Designing a nanobody against ribosomal protein uL24

How does a binder grip a surface where small hydrophobic patches lie among polar groups and long, positively charged side chains? That is the problem posed by this site on large ribosomal subunit protein uL24 from Cytomitobacter. All structures and binding outcomes here are computed, not measured.

Target sequence: MNAINLRIKMGDVVIITNGKDKGASGKISLIDKKNMRVIVEGLNMQTMHQKPTNTAQGGIIKREKSMHVSNVAHIENGKPSKTKYVFKNDKKVLVFRKSEKEVRS

Starting nanobody: QVQLVETGGGLVQPGGSLRLSCAASGFTFSDYGMGWARQVPGKGLEWVSYITYDGNTLYQDSVKGRFTISRDNAKSTVYLQMNSLKPEDTAVYYCATGDTIDEFLGFTGSWGQGTQVTVSS

Modelled complex:
């Protein structure tokens, strides 16, 4: 699988745009580019059933389940905000479309 | 068939360090996420750390800042560097696969036989 270009990066603050956590925001803690999924800290909390093995007892954990990247957006002023790339000093930089402020400082 | 072989366990004093290795074969290693889980005596299995196919990492809160997961795709090997070890880190450590973090957390992929880590004063 070749690299997939995503606008999000580790550590970005994003807002959930769909589902039970819609409107909540959090920091990205994992990006799985191959499957187009992310983990957002504290969000999409679910109970997961760990399957036992021949040597280990299974169990139950509660933690962030991944969500598809289509369910997150960059956040500005508490709202989902669209972004664009611009060139600054010969480098491609991600900015918010309306404010043109950099998404990452 | 998939094989995962853990090495590097042993006895270490509190505050010490160990580096676990997991040699993988039987699948296209560079396409899969890998992780470490552990079974503490008298408790169930718990996940420790996960690394995506392209190197993004996640850690359980109790090990953040002390443990580092890494991978070497050329050697089909995943590592767990364990620093500042505590007695509560005593467990059998297992290497496991998962195409996604959710598959790893559910332990629905393949995993190895484990290596014992004992942290004892």
């Amino acid at each position: 699988m070749n690299a997939i270009n995503l606008r999000i990066k580790m550590g970005d603050v994003v807002i959930i745009t769909n589902g039970k956590d819609k409107g909540a925001s959090g920091k990205i803690s994992l990006i799985d580019k191959k499957n187009m999924r992310v983990i957002v800290e504290g969000l999409n909390m679910q109970t997961m059933h760990q399957k036992p093995t021949n040597t280990a007892q299974g169990g139950i954990i509660k933690r962030e389940k991944s969500m598809h990247v289509s369910n997150v957006a960059h956040i500005e002023n508490g709202k989902p905000s669209k972004t664009k790339y611009v060139f600054k000093n010969d480098k491609k930089v991600l900015v918010f479309r309306k404010s043109e402020k950099e998404v990452r400082s | 068939q998939v094989q995962l072989v853990e090495t590097g366990g042993g006895l270490v004093q509190p505050g010490g360090s160990l580096r676990l290795s997991c040699a993988a074969s039987g699948f296209t290693f560079s396409d899969y996420g890998m992780g470490w889980a552990r079974q503490v005596p008298g408790k169930g299995l718990e996940w420790v750390s996960y690394i995506t196919y392209d190197g993004n990492t996640l850690y359980q809160d109790s090990v953040k800042g002390r443990f580092t997961i890494s991978r070497d795709n050329a050697k089909s090997t995943v590592y767990l560097q364990m620093n500042s070890l505590k007695p509560e880190d005593t467990a059998v450590y297992y290497c496991a696969t998962g195409d996604t973090i959710d598959e790893f957390l559910g332990f629905t992929g393949s995993w190895g036989q484990g290596t014992q880590v004992t942290v004892s004063s």

Numbering is sequential along each chain and follows no antibody scheme. Each trial mutates the parent sequence, meaning the best binder so far.

Problem: Binder Y50 in CDR2 rests against target L30, and binder I101 in CDR3 touches target L30 and I39. Does Y50->I with I101->M improve binding?

Solution: No, predicted binding is worse. The variant cannot be placed reliably, though one or both new shapes may fit this hydrophobic patch poorly.

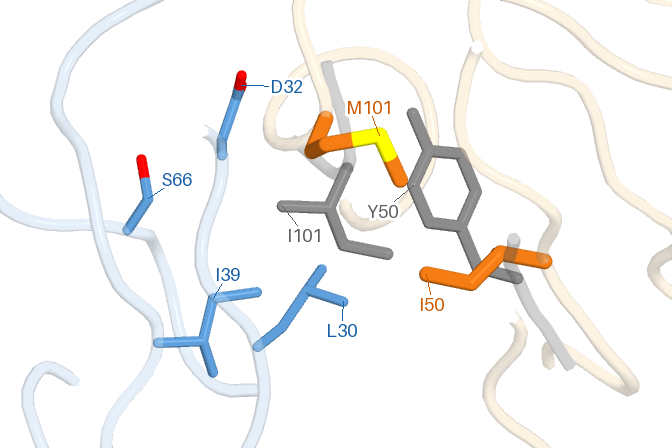
Y50->I and I101->M near target L30, D32, I39 and S66, with old side chains gray, new ones orange and target residues blue. Throughout, dashed lines are the polar contacts of just the one model drawn; the text follows the consensus of the predictions, so the two can differ.

Problem: In CDR3, T100 touches target N35 and F107 lies against target Q50. Evaluate how T100->Y with F107->W affects the binder.

Solution: It probably underperforms the parent sequence. No dependable structure emerges, but both replacements are larger, so crowding is possible.

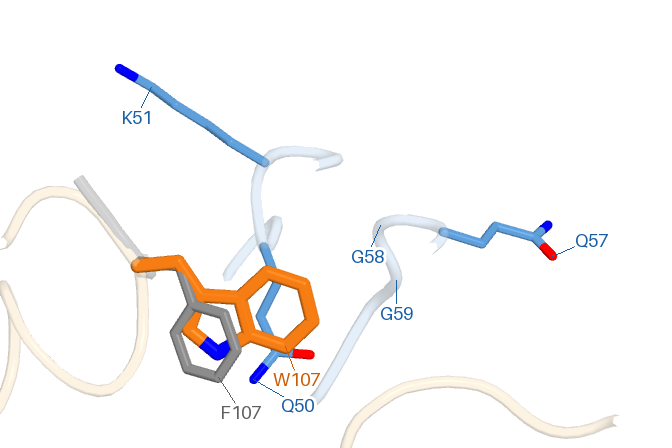
F107->W beside target Q50, K51 and Q57.

Problem: CDR3 residue D99 forms a salt bridge with target K34 and a backbone hydrogen bond with target N35, which binder T100 also touches. Determine whether binding rises after D99->Y and T100->N.

Solution: No, it is predicted to fall. The new contacts are uncertain, and neither mutation can be blamed individually.

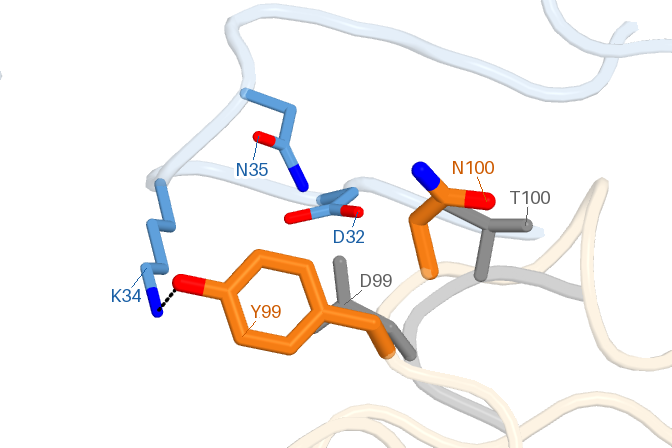
D99->Y and T100->N near target D32, K34 and N35.

Problem: D54 in CDR2 grazes target K33, while binder T100 meets target N35. Can the variant with D54->Q and T100->P out-bind the parent sequence?

Solution: No, it falls short in the prediction, with no clear placement. Proline may strain CDR3, although the lost negative charge could also matter.

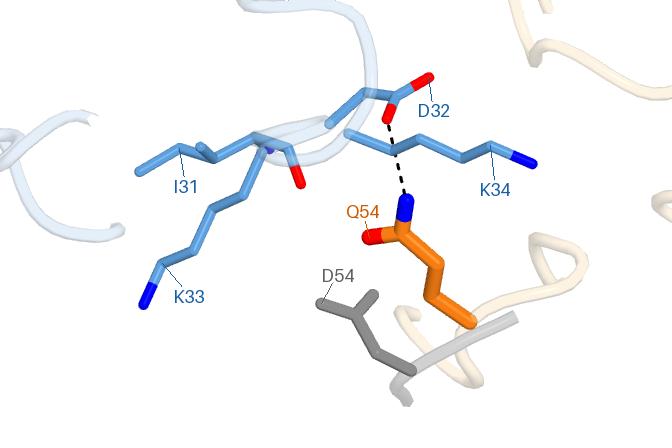
D54->Q beside target I31, D32, K33 and K34.

Problem: Binder Y50 contacts target L30. L105 in CDR3 nestles against target M48, I61 and R63, with a backbone hydrogen bond to target Q50. Do Y50->F and L105->K make this a weaker binder?

Solution: Yes, it is expected to be weaker. Its geometry is unresolved, but lysine plausibly suits neither the hydrophobic neighbors nor the positive target R63. The missing tyrosine hydroxyl may contribute.

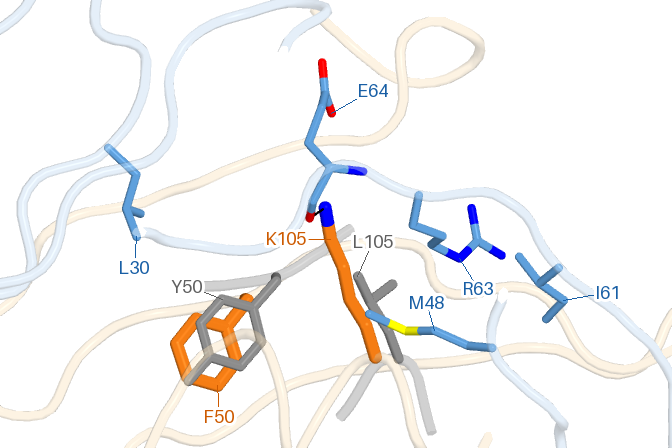
Y50->F and L105->K with target L30, M48, I61, R63 and E64.

Problem: D31 in CDR1 makes a backbone hydrogen bond to target K34. D102 in CDR3 touches target K65 and hydrogen bonds to the backbone and side chain of target S66. Does D31->N with D102->L improve binding?

Solution: No, modelled binding worsens, and the arrangement is uncertain. A leucine side chain cannot form hydrogen bonds, which makes it the likelier cause.

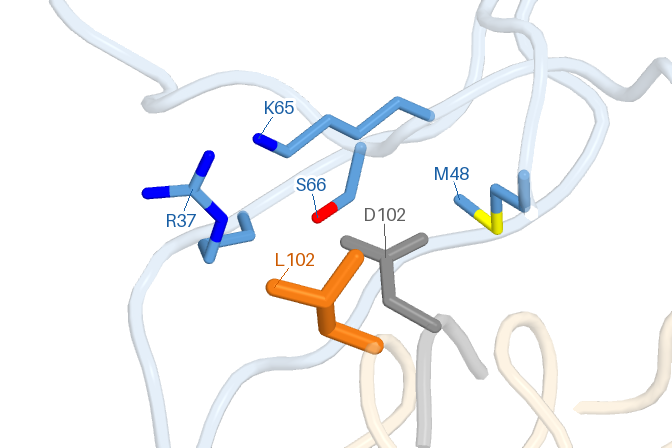
D102->L among target R37, M48, K65 and S66.

Problem: In CDR2, D54 only just reaches target K33, and L58 lies against target S29. Evaluate how D54->E with L58->I affects the binder.

Solution: It probably outperforms the parent sequence by a wide margin, and both mutations carry forward. E54 now rests against target K33, I58 meets target L30, and binder T52 gains contact with target D32. The longer acid may reach the lysine more easily while isoleucine adds hydrophobic contact, but their contributions cannot be separated.

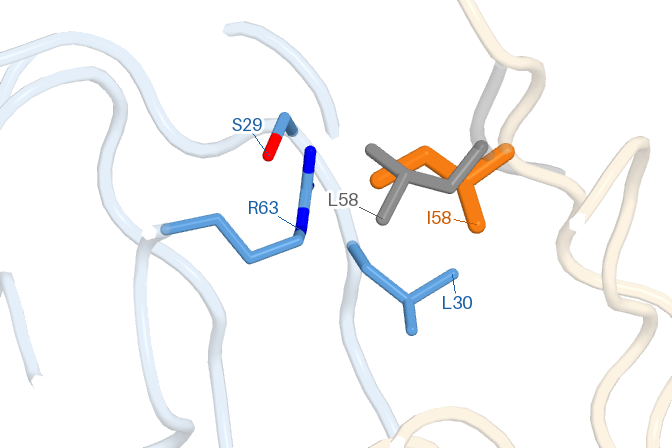
L58->I near target S29, L30 and R63.

Problem: Binder D99 pairs with target K34 and bonds to target N35, while binder D102 engages target K65 and S66. Determine whether binding rises after D99->E and D102->G.

Solution: No, predicted binding falls sharply, leaving no trustworthy complex. Glutamate keeps its charge, whereas glycine removes a hydrogen-bonding side chain, so suspicion falls mainly on D102->G.

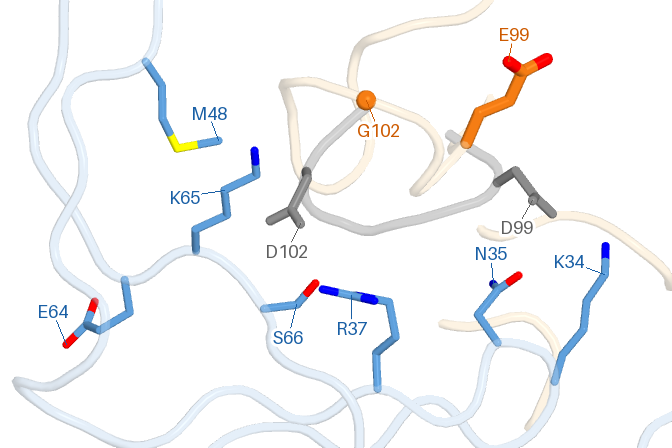
D99->E and D102->G overlaid on the parent sequence's pose, near target K34, N35, K65 and S66.

Problem: Binder D31 has a backbone hydrogen bond to target K34, the same lysine that forms a salt bridge with binder D99. Can the variant with D31->N and D99->R out-bind the parent sequence?

Solution: Yes, it is predicted to, and it becomes the parent sequence. N31 now leans against target K34, and R99 keeps the backbone bond to target N35 without the salt bridge. These contacts do not explain the gain, but they suggest that the bridge is dispensable.

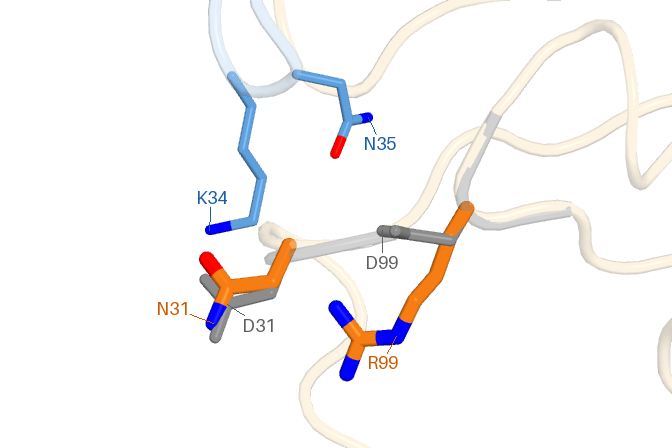
D31->N and D99->R beside target K34 and N35.

Problem: Binder E54 touches target K33 and hydrogen bonds to its backbone, while binder F107 meets target Q50. Do E54->V and F107->Y make this a weaker binder?

Solution: Yes, far weaker by prediction, with no settled placement. Valine cannot reproduce glutamate's polar interactions, and the added tyrosine hydroxyl may also fit badly.

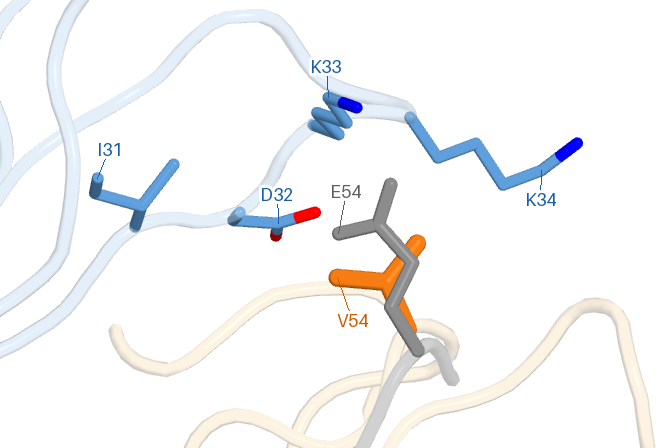
E54->V overlaid on the parent sequence's pose, near target I31, D32, K33 and K34.

Problem: Binder L105 sits against target M48, I61 and R63. Does L105->K alone improve binding?

Solution: No, computed binding is much worse. The contacts are unresolved, but lysine alone is enough to cause a loss, probably by bringing positive charge to a hydrophobic patch beside an arginine.

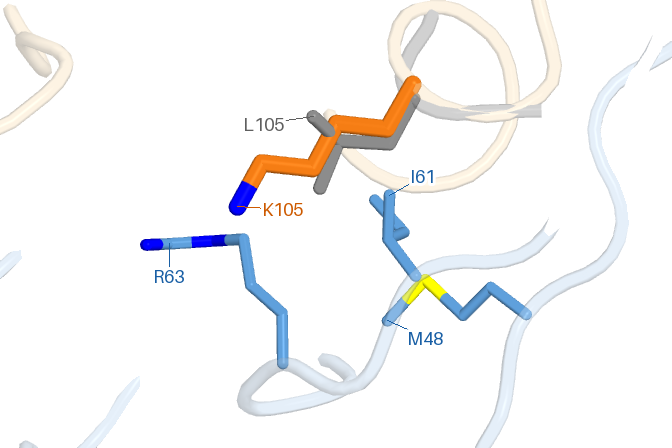
L105->K overlaid on the parent sequence's pose, near target M48, I61 and R63.

Problem: The ring of binder F107 rests on target Q50. Evaluate how F107->L affects the binder.

Solution: It probably underperforms the parent sequence by a large margin. No reliable complex is found. Leucine is also hydrophobic, so the flat aromatic face may be what matters against glutamine.

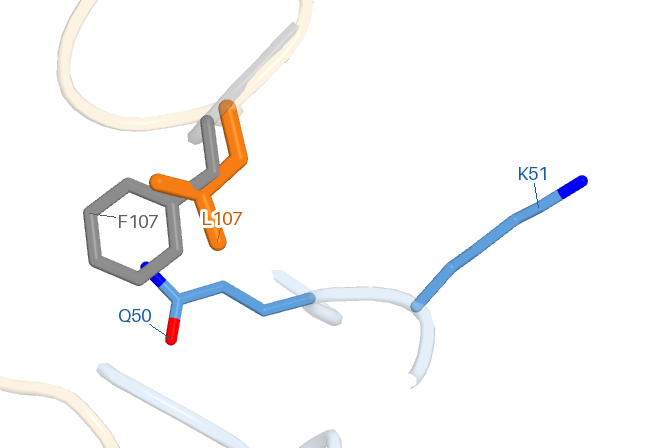
F107->L beside target Q50 and K51.

Problem: T52 in CDR2 touches target L30 and D32, and binder D102 hydrogen bonds to target S66 beside K65. Determine whether binding rises after T52->L and D102->N.

Solution: No, it is expected to fall steeply, and the geometry is unclear. Asparagine can hydrogen bond but lacks the charge that may suit target K65. Alternatively, leucine may crowd its neighbors.

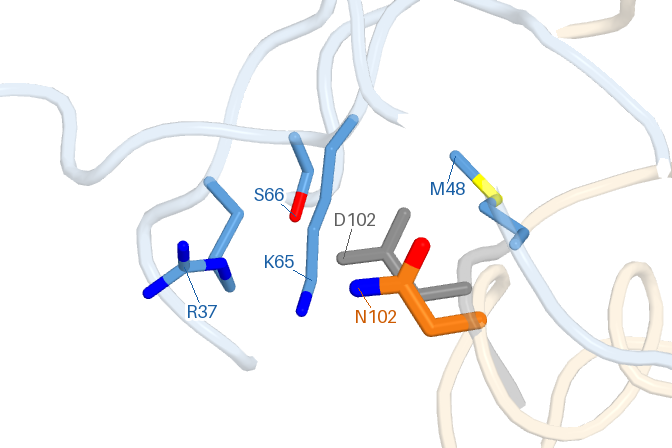
D102->N overlaid on the parent sequence's pose, near target R37, M48, K65 and S66.

Problem: Y53 in CDR2 lies against target K34. Can the Y53->S variant out-bind the parent sequence?

Solution: Yes, according to the prediction, and the mutation is kept. S53 only brushes target K34, while binder framework residue Q39 gains contact with target A56. Removing the bulky ring may let the nanobody settle more favorably.

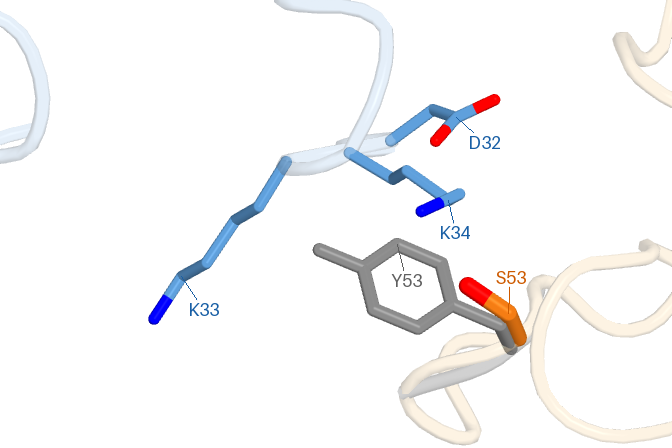
Y53->S near target D32, K33 and K34.

Problem: Binder L105 now contacts target M48 and retains its backbone hydrogen bond to target Q50. Does L105->R make this a weaker binder?

Solution: Yes, much weaker as modelled. R105 gains a salt bridge and a hydrogen bond with target E64 but sits close to the positive target R63. Despite some new contacts elsewhere, binder G106 and T108 lose their hold on target K51, and binder Y94 loses its hydrogen bond to target T55. Repulsion and loop displacement probably outweigh the gains.

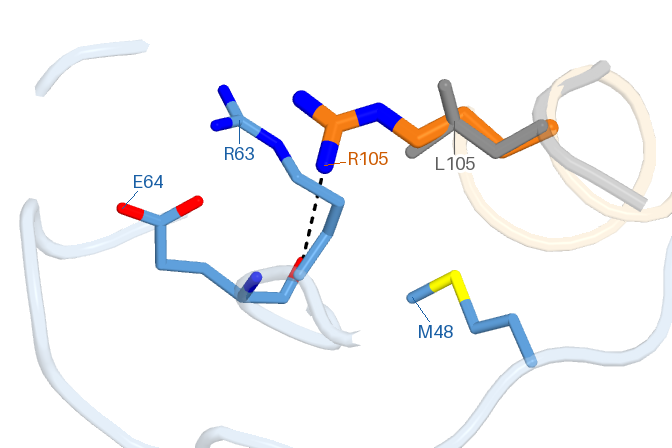
L105->R among target M48, R63 and E64.

Problem: Binder D102 lies against target K65 and S66, hydrogen bonding to the serine. Does D102->Q improve binding?

Solution: No, predicted binding is far worse, with no credible placement. Glutamine is longer and neutral, so aspartate's reach, its charge or both appear important.

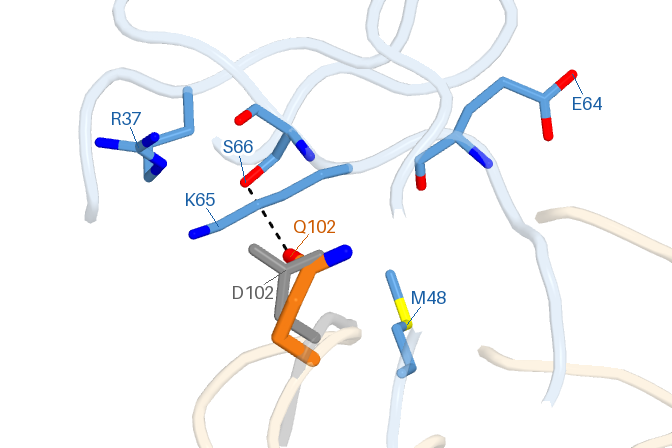
D102->Q near target R37, M48, E64, K65 and S66.

The best design carries D31->N, Y53->S, D54->E, L58->I and D99->R. Its modelled interface is confident, and it is predicted to bind far better than the starting nanobody.

Final sequence: QVQLVETGGGLVQPGGSLRLSCAASGFTFSNYGMGWARQVPGKGLEWVSYITSEGNTIYQDSVKGRFTISRDNAKSTVYLQMNSLKPEDTAVYYCATGRTIDEFLGFTGSWGQGTQVTVSS

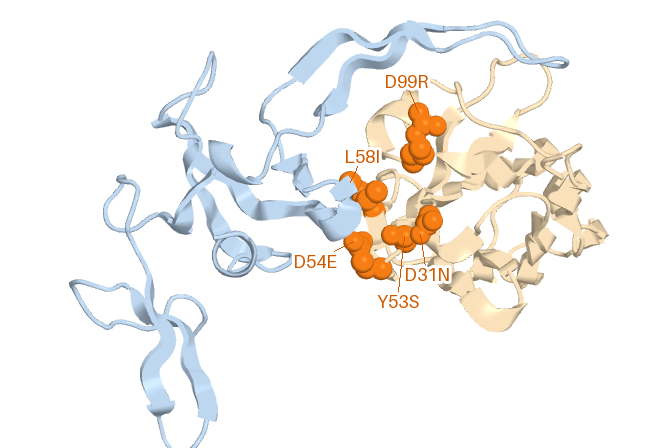
The final complex, with the target pale blue, the binder pale orange and the mutated side chains as orange spheres.

Against this target, the predictions favor a CDR3 with a short acid at 102 for target K65 and S66, leucine at 105 against target M48, and phenylalanine at 107 against target Q50. They favor covering target L30 with binder Y50, T52, I58 and I101, although those positions change only in paired mutations. Near target K33 to N35, they prefer a small serine at binder position 53 and, again on paired evidence, E54, N31, R99 and an unchanged T100.

The predictions disfavor positive charge at binder position 105, replacing the aspartate at 102, and giving up the ring at 107. A salt bridge alone is a poor guide here, since predicted binding can improve when one is lost and worsen when one is gained.